Scientist: The target is the lysozyme inhibitor LprI-like N-terminal domain-containing protein from Pseudomonadaceae: MKHPLLTIALMTAIAPFAVARNDSPAYSQCMQTAQSTLDMNNCNGAEIERQDARLNSAYKKAIAALEPAQQTQLRDAQRLWIKYRDANCKLYFSLTGGTIDQLNGAGCVLDMTKARADELLKLSEPA

The starting nanobody, numbered sequentially along its chain, is: EVQLVESGGGVVQPGRSLRLSCAASGFLFRFYAMHWVRQAPGKGLEWIGNIRFQGKTNYNPSLKSLVTISRDDSTNTLYLQMNSLRAEDTAIYYCARDLFVNEDDDNDLDLLDSWGKGTLVTVSS

The two are predicted to dock like this:
């Protein structure tokens, strides 16, 4: 038995979530002046560091707002999310065999980390 | 498959220095925090320190002056430099991968999802 409506709904729900994210001013400025793949990779590295720090902070806030059983649930979810990020982004690091793979792979890590930080901050908001 | 292989252990005289290595494979090494942990004979696990993305480090305050952690992302290798070794530094030394983002630099060992088999360091005359 096919389940086409569920598949379509999942794809559309993800797209609006991704659009809500904004690059930092530092990242945008870095990318505007980048002239090489190396420059772009440096921009991605710096922004990944900033977004990882933001994810750490967001996770801390979310954990502090939860009871112990829910803390366990969030920790388990975060472990699965990290594994998913690695598996998903690993695909991009080898997708074409060319130098663009480094940009796309690092971009994948950056985008997923930023999106996860947004999700965890939203968890701490009042309903 | 995630693999972590420590090397560089052995017998060393007190007062000497030693560098341990951890070869990593099967994951995007540069994007993970990596940890060193040791276990002395008959003792529990003791966290030594970590190194995060872009090279930021944190250390167990009791060991901070004796150890340095570094990484080489081009060779997927983690390092532990130990100086002025003493008999109490005799232990099995493990490298481990942090799977989890947390609020503190002195991580709970329960957050380390992949461990090497360890390398034995014996400090003896």
């Amino acid at each position: 038995m096919k389940h086409p409506l569920l598949t379509i709904a999942l794809m559309t729900a993800i797209a609006p979530f991704a659009v809500a994210r904004n690059d930092s001013p530092a990242y945008s400025q870095c990318m505007q002046t980048a002239q090489s793949t190396l420059d772009m990779n440096n921009c991605n590295g710096a922004e990944i560091e900033r977004q990882d720090a933001r994810l750490n902070s967001a996770y801390k806030k979310a954990i502090a707002a939860l009871e112990p059983a829910q803390q366990t649930q969030l920790r388990d979810a975060q472990r699965l999310w990290i594994k998913y990020r690695d598996a998903n982004c690993k695909l991009y690091f080898s997708l074409t065999g060319g130098t663009i793979d480094q940009l796309n792979g690092a971009g994948c890590v950056l985008d997923m980390t930023k999106a996860r930080a947004d999700e965890l901050l939203k968890l701490s908001e009042p309903a | 498959e995630v693999q972590l292989v420590e090397s560089g252990g052995g017998v060393v005289q007190p007062g000497r220095s030693l560098r341990l290595s951890c070869a990593a494979s099967g994951f995007l090494f540069r994007f993970y925090a990596m940890h060193w942990v040791r276990q002395a004979p008959g003792k529990g696990l003791e966290w030594i320190g970590n190194i995060r993305f872009q090279g930021k480090t944190n250390y167990n305050p009791s060991l901070k002056s004796l150890v340095t952690i570094s990484r080489d992302d081009s060779t997927n290798t983690l390092y532990l430099q130990m100086n002025s070794l003493r008999a109490e530094d005799t232990a099995i030394y493990y490298c481990a991968r942090d799977l989890f983002v947390n609020e503190d630099d002195d991580n709970d060992l329960d957050l380390l999802d992949s461990w090497g088999k360890g390398t034995l360091v014996t400090v003896s005359s």

All structures and binding effects here are computed predictions, not laboratory measurements.

The first round is Y32K. The binder's Tyr32, in CDR1, rests against target Ile82 and Asp86 and hydrogen-bonds to the latter. Does the swap make the association less stable?

Colleague: Yes, it is predicted to be less stable, with no reliable pose. Lysine could pair with an aspartate, but charge alone apparently cannot replace the ring and its hydroxyl.

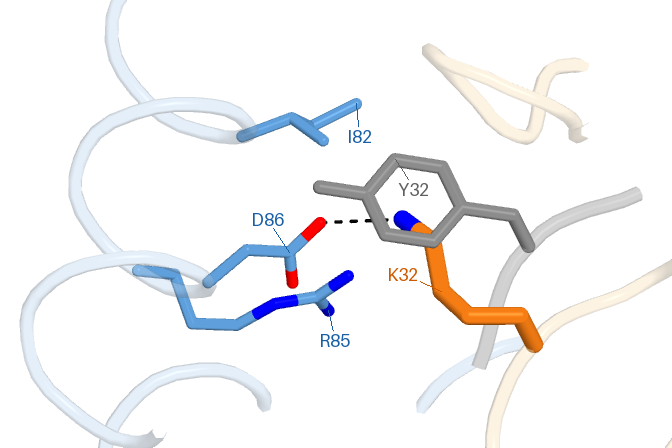
Y32K beside target Ile82, Arg85 and Asp86, with the old side chain gray, the new one orange and target residues blue. Each close-up shows one of several predicted models, with close polar atoms joined by dashes; the text follows the consensus of the predictions, so the two can differ.

Scientist: In CDR3, Phe100 lies against target Tyr59 and Gln78. What's F100W likely to do to binding?

Colleague: Likely nothing much. Tryptophan touches the same residues, so its larger ring seems to add little. The starting sequence remains the working design.

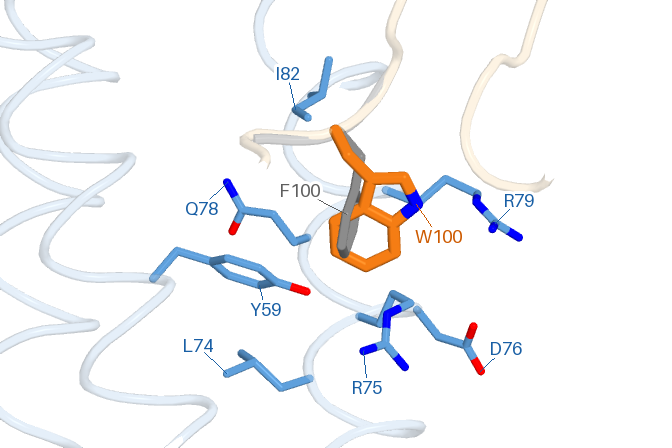
F100W near target Tyr59, Gln78 and Ile82.

Scientist: Phe27 in CDR1 only grazes target Asp86. With F27N, should we expect the binder to improve?

Colleague: No, expect a decline, and the placement becomes uncertain. So faint a contact doesn't explain that, though the ring may support the loop's shape.

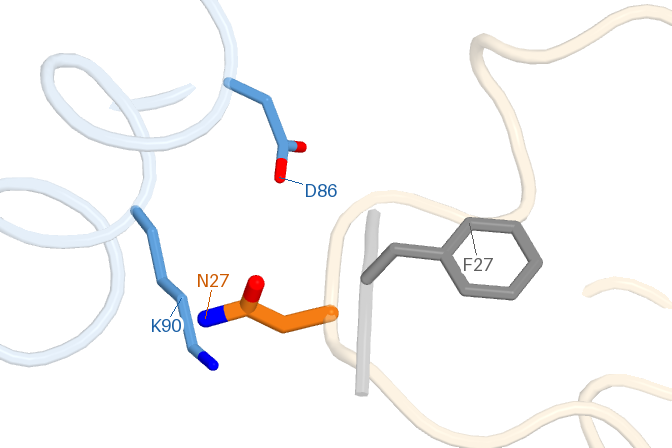
F27N laid onto the earlier pose, near target Asp86 and Lys90.

Scientist: Leu99 in CDR3 leans on target Arg79 and Ile82. Up, down or flat: how does L99S affect binding?

Colleague: Down, in the prediction, and no dependable pose emerges. In this version of the loop, a small polar serine probably leaves leucine's packing unreplaced.

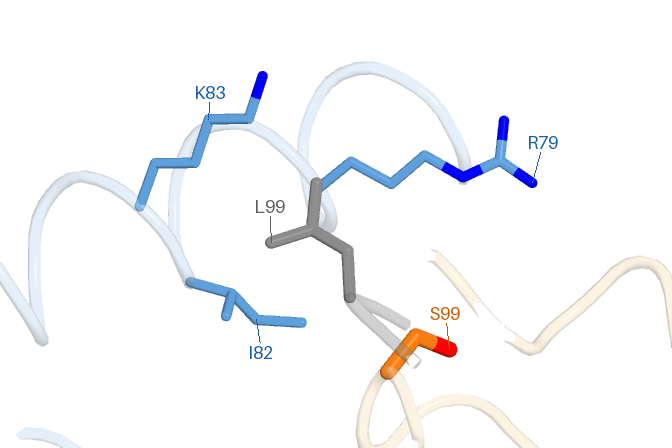
L99S near target Arg79, Ile82 and Lys83.

Scientist: L99N replaces that same leucine. Does the binder then attach better?

Colleague: No, it is predicted to attach less well, again without a settled pose. Asparagine is close to leucine in size, which suggests that nonpolar character matters in this setting.

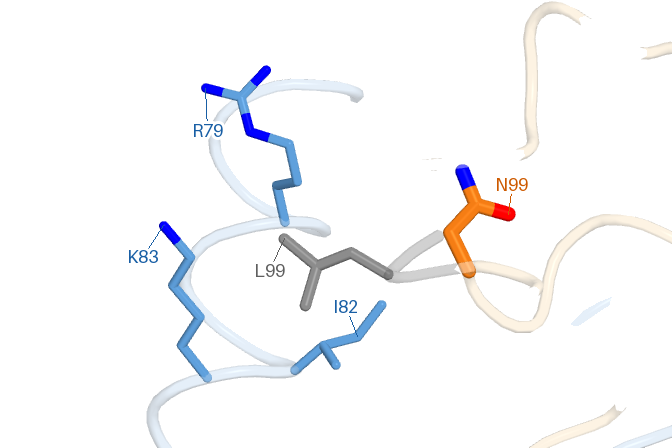
L99N near target Arg79, Ile82 and Lys83.

Scientist: Next is Q54Y/F100E. Gln54 in CDR2 hydrogen-bonds to the backbone of target Gly45, and Phe100 meets target Tyr59 and Gln78. Is the association less stable?

Colleague: Yes, the modelled association weakens, and the new contacts are too uncertain to read. Losing the hydrogen bond or trading a ring for a charge could each be responsible.

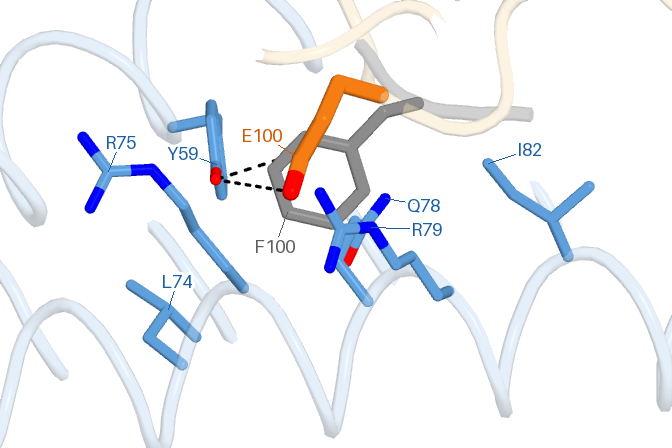
F100E near target Tyr59, Gln78 and Arg79.

Scientist: Phe53 in CDR2 covers target Gly45, Ile48 and Glu49, while Leu99 touches target Arg79 and Ile82. What's F53R/L99K likely to do to binding?

Colleague: Likely diminish it, with no trustworthy pose. Both swaps put a positive charge where a hydrophobic group packs, a plausible cost that can't be assigned to either alone.

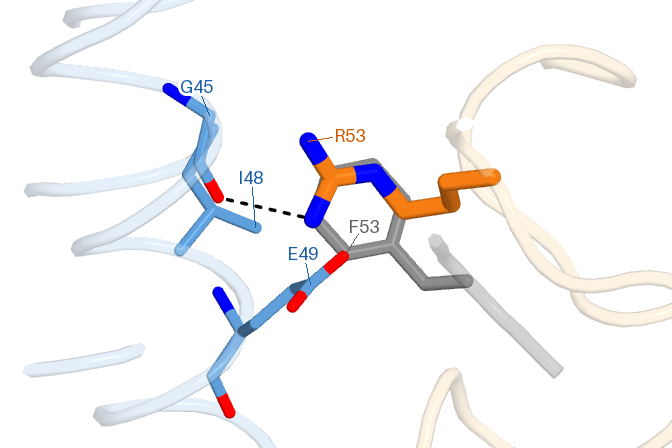
F53R near target Gly45, Ile48 and Glu49.

Scientist: Leu28 in CDR1 contacts target Asp86, Lys90 and Phe93, and its backbone hydrogen-bonds to Asp86. Binder Tyr32 also bonds to that aspartate. Should we expect improvement from L28P/Y32N?

Colleague: No, expect no meaningful change. Pro28 keeps only target Phe93, and Asn32 just brushes target Arg85. The binder shifts, its Arg97 forming a salt bridge with target Asp86 and its Arg30 a hydrogen bond with target Asn42, which may offset the losses. The working design is still the start.

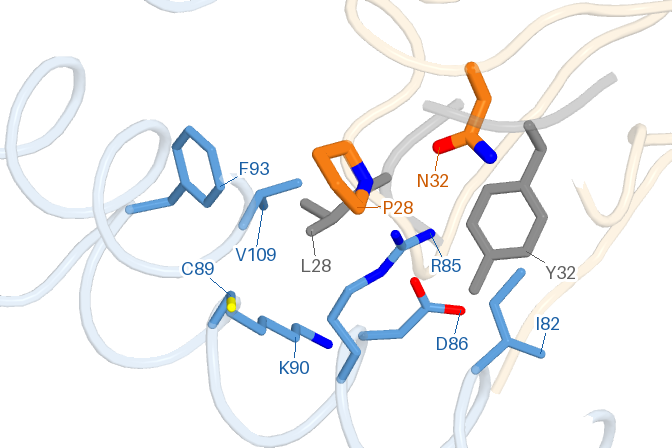
L28P/Y32N near target Arg85, Asp86 and Phe93.

Scientist: Now L99M/V101I, both in CDR3. Leu99 sits on target Arg79 and Ile82, while Val101 hardly reaches target Asp52 and Asn56. Up, down or flat?

Colleague: Up, by a large predicted margin, and this becomes the working design. Met99 lies against target Tyr59, Gln78 and Ile82. Ile101 meets target Ile48, Asp52 and Arg85, with a backbone hydrogen bond to Asp52. Elsewhere, binder Arg30, Gln54 and Arg97 gain polar links to target Gln102, Glu49 and Asp86, respectively. Flexible methionine and bulkier isoleucine probably fit the helical surface more closely, though their shares can't be separated.

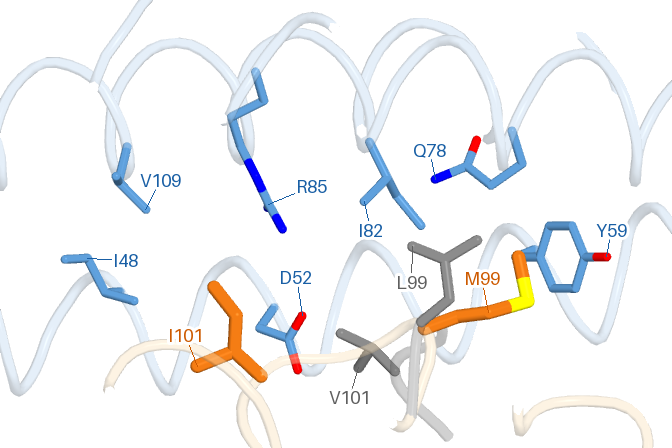
L99M/V101I near target Ile48, Asp52, Tyr59 and Ile82, with the old binder laid onto the new pose.

Scientist: Y32L/M99F changes that methionine, along with the tyrosine on target Ile82 and Asp86. Does the binder attach better?

Colleague: No, it is predicted to attach far less well. The pose moves, Leu32 loses the hydrogen bond to target Asp86, and Phe99 touches target Ile82 and Lys83, leaving Tyr59 and Gln78. Leucine has no hydroxyl to offer, and a rigid ring may not fit where methionine does.

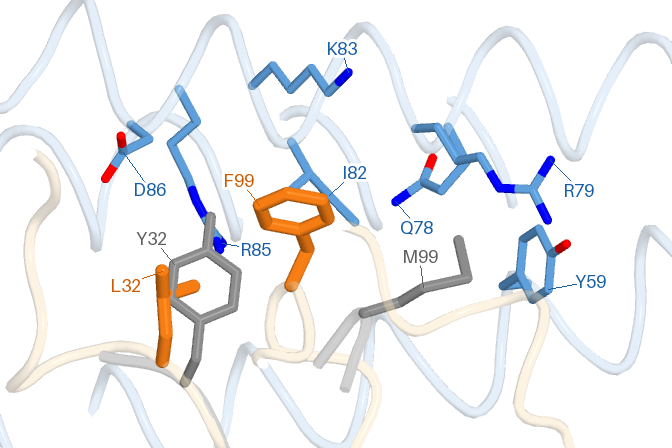
Y32L/M99F near target Tyr59, Ile82, Lys83 and Asp86.

Scientist: In the working design, Leu28 touches target Asp86, Lys90 and Phe93, and Tyr32 holds target Ile82 and Asp86. Does L28F/Y32L make the association less stable?

Colleague: Yes, computed stability falls. Phe28 settles against target Cys89, Phe93 and Val109, while Leu32 merely skims target Arg85. Both rounds containing Y32L give up its bond to target Asp86, a plausible cause, but neither isolates the swap.

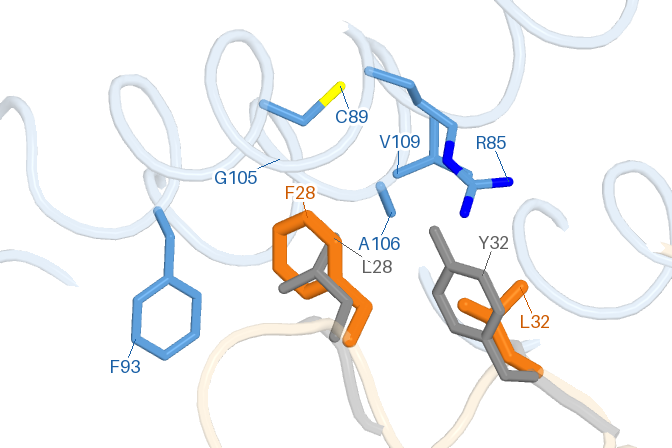
L28F/Y32L near target Arg85, Cys89, Phe93 and Val109, with the old binder laid onto the new pose.

Scientist: Phe100 now rests on target Leu55, Asn56 and Tyr59, and Ile101 on target Ile48, Asp52 and Arg85. What's F100Y/I101R likely to do to binding?

Colleague: Likely diminish it greatly. Arg101 gains a salt bridge with target Asp52 but loses Ile48 and Arg85, and Tyr100 loses target Leu55. The bridge from binder Arg97 to target Asp86 also goes. The new charge pair seems too little to repay those losses.

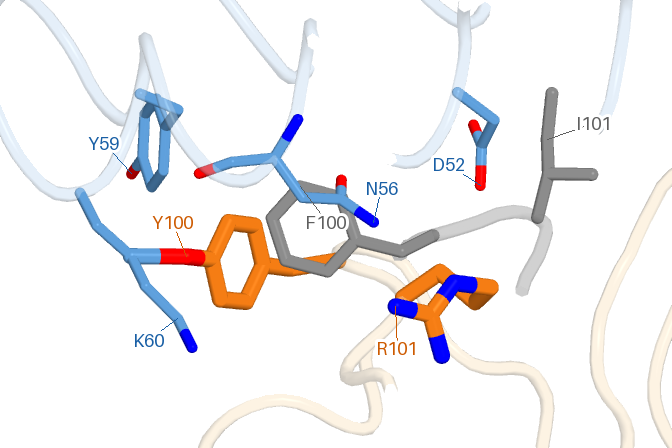
F100Y/I101R near target Asp52, Asn56 and Tyr59, with the old binder laid onto the new pose.

Scientist: Y32N/F100H replaces that same phenylalanine and the tyrosine on target Ile82 and Asp86. Should we expect improvement?

Colleague: No, expect a decline. Asn32 still hydrogen-bonds to target Asp86 but lacks the ring's packing, and in a shifted pose His100 only grazes target Ile82. Keeping that bond is apparently not enough when both side chains shrink and turn more polar.

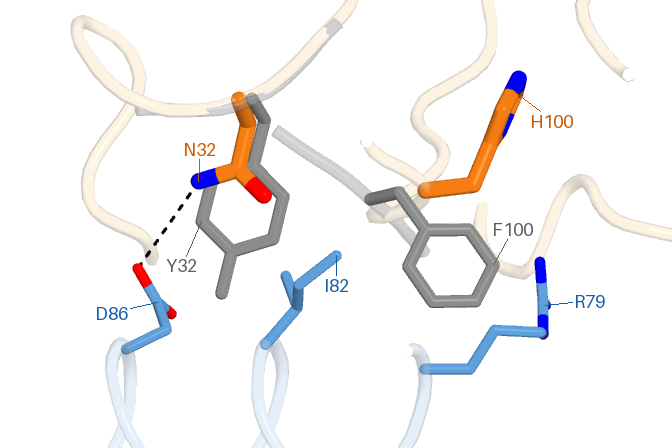
Y32N/F100H near target Arg79, Ile82 and Asp86, with the old binder laid onto the new pose.

Scientist: The working design's Gln54 hydrogen-bonds to target Glu49. Up, down or flat for Q54R?

Colleague: Up, as predicted binding goes, so the swap is carried forward. Arg54 forms a salt bridge with target Glu49 and lies along Gly45. Binder Tyr32 gains a hydrogen bond to target Arg85, although binder Arg97 loses its bridge. A long, positive side chain probably suits this acidic spot, and here the swap stands alone.

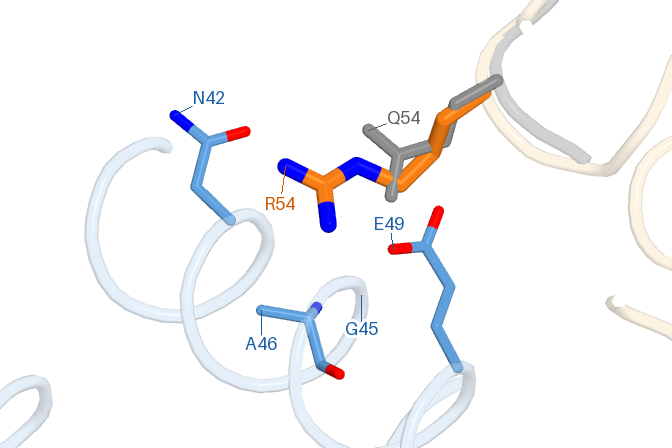
Q54R near target Gly45, Ala46 and Glu49.

Scientist: Phe100 now contacts target Asp52, Leu55, Asn56 and Tyr59. Leu111, also in CDR3, lightly brushes target Asn56, Tyr59 and Lys60. After F100L/L111Q, does the binder attach better?

Colleague: No, it is modelled to attach less well. Leu100 keeps only target Asn56 and Tyr59, Gln111 scarcely reaches target Lys60, and binder Ile101 loses target Ile48. Thinner packing may be the cause, through either swap.

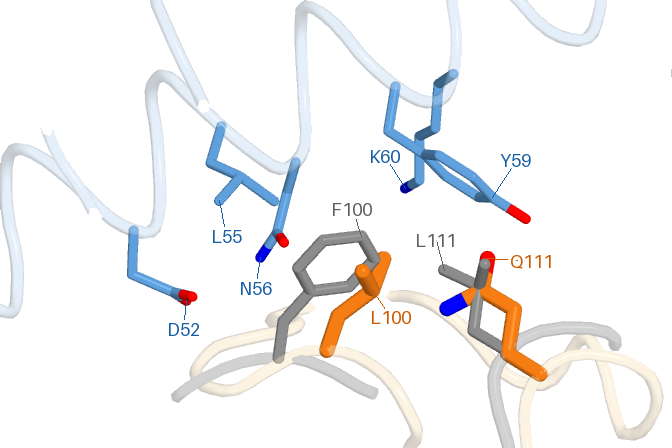
F100L/L111Q near target Leu55, Asn56, Tyr59 and Lys60.

Scientist: M99S/F100L changes the same phenylalanine, plus the methionine on target Tyr59, Gln78 and Ile82. Does the association become less stable?

Colleague: No, it is predicted to become more stable, giving a new working design. The pose shifts: Ser99 makes only faint contact with target Ile82, Leu100 packs against it instead, and Ile101 moves onto target Tyr59 and Gln78. Serine 99 and leucine 100 each appear in earlier declines, so the gain probably depends on the loop rearranging, with neighbors taking over methionine's contacts.

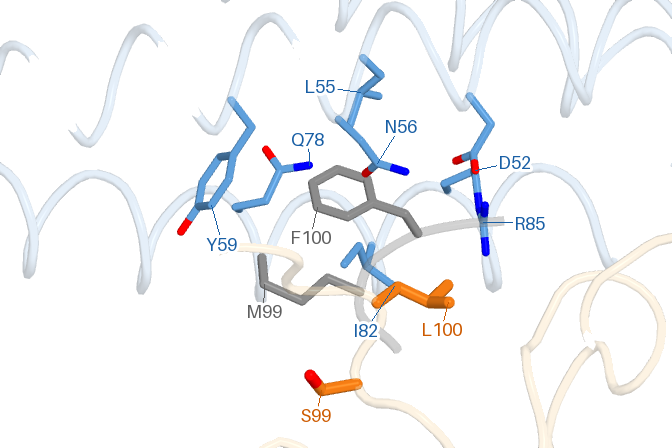
M99S/F100L near target Tyr59, Gln78 and Ile82.

Scientist: Which design ranks best overall?

Colleague: That one, which carries Q54R/L99S/F100L/V101I relative to the start. It is predicted to bind far better than the start, with a confidently modelled interface: EVQLVESGGGVVQPGRSLRLSCAASGFLFRFYAMHWVRQAPGKGLEWIGNIRFRGKTNYNPSLKSLVTISRDDSTNTLYLQMNSLRAEDTAIYYCARDSLINEDDDNDLDLLDSWGKGTLVTVSS

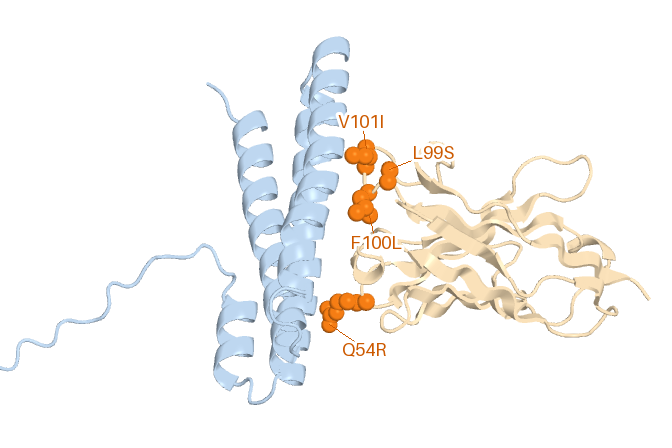
The whole final complex, with the target pale blue, the binder pale orange and side chains that differ from the start as orange spheres.

Scientist: What does this target want from a binder?

Colleague: In CDR1, the predictions favor hydrophobic Leu28 and Phe31 around target Phe93, and Tyr32 both packing and hydrogen-bonding at target Asp86. In CDR2, they favor the Phe53 ring over target Gly45 and Ile48, with positive Arg54 and Lys56 facing target Glu49.

In CDR3, they favor nonpolar cover for target Ile82, Tyr59 and Gln78, supplied by Met99 or, better, by Leu100 and Ile101 beside a small Ser99. In the latter arrangement, the binder's acidic Glu103 and Asp105 pair with target Arg75 and Lys60.

They disfavor asparagine at binder position 27, and a polar residue at 99 unless its neighbors take over the packing. No variant lacking Tyr32 improves, and every one with a charge at 53, 99, 100 or 101 ranks lower, though those charges always come with another swap.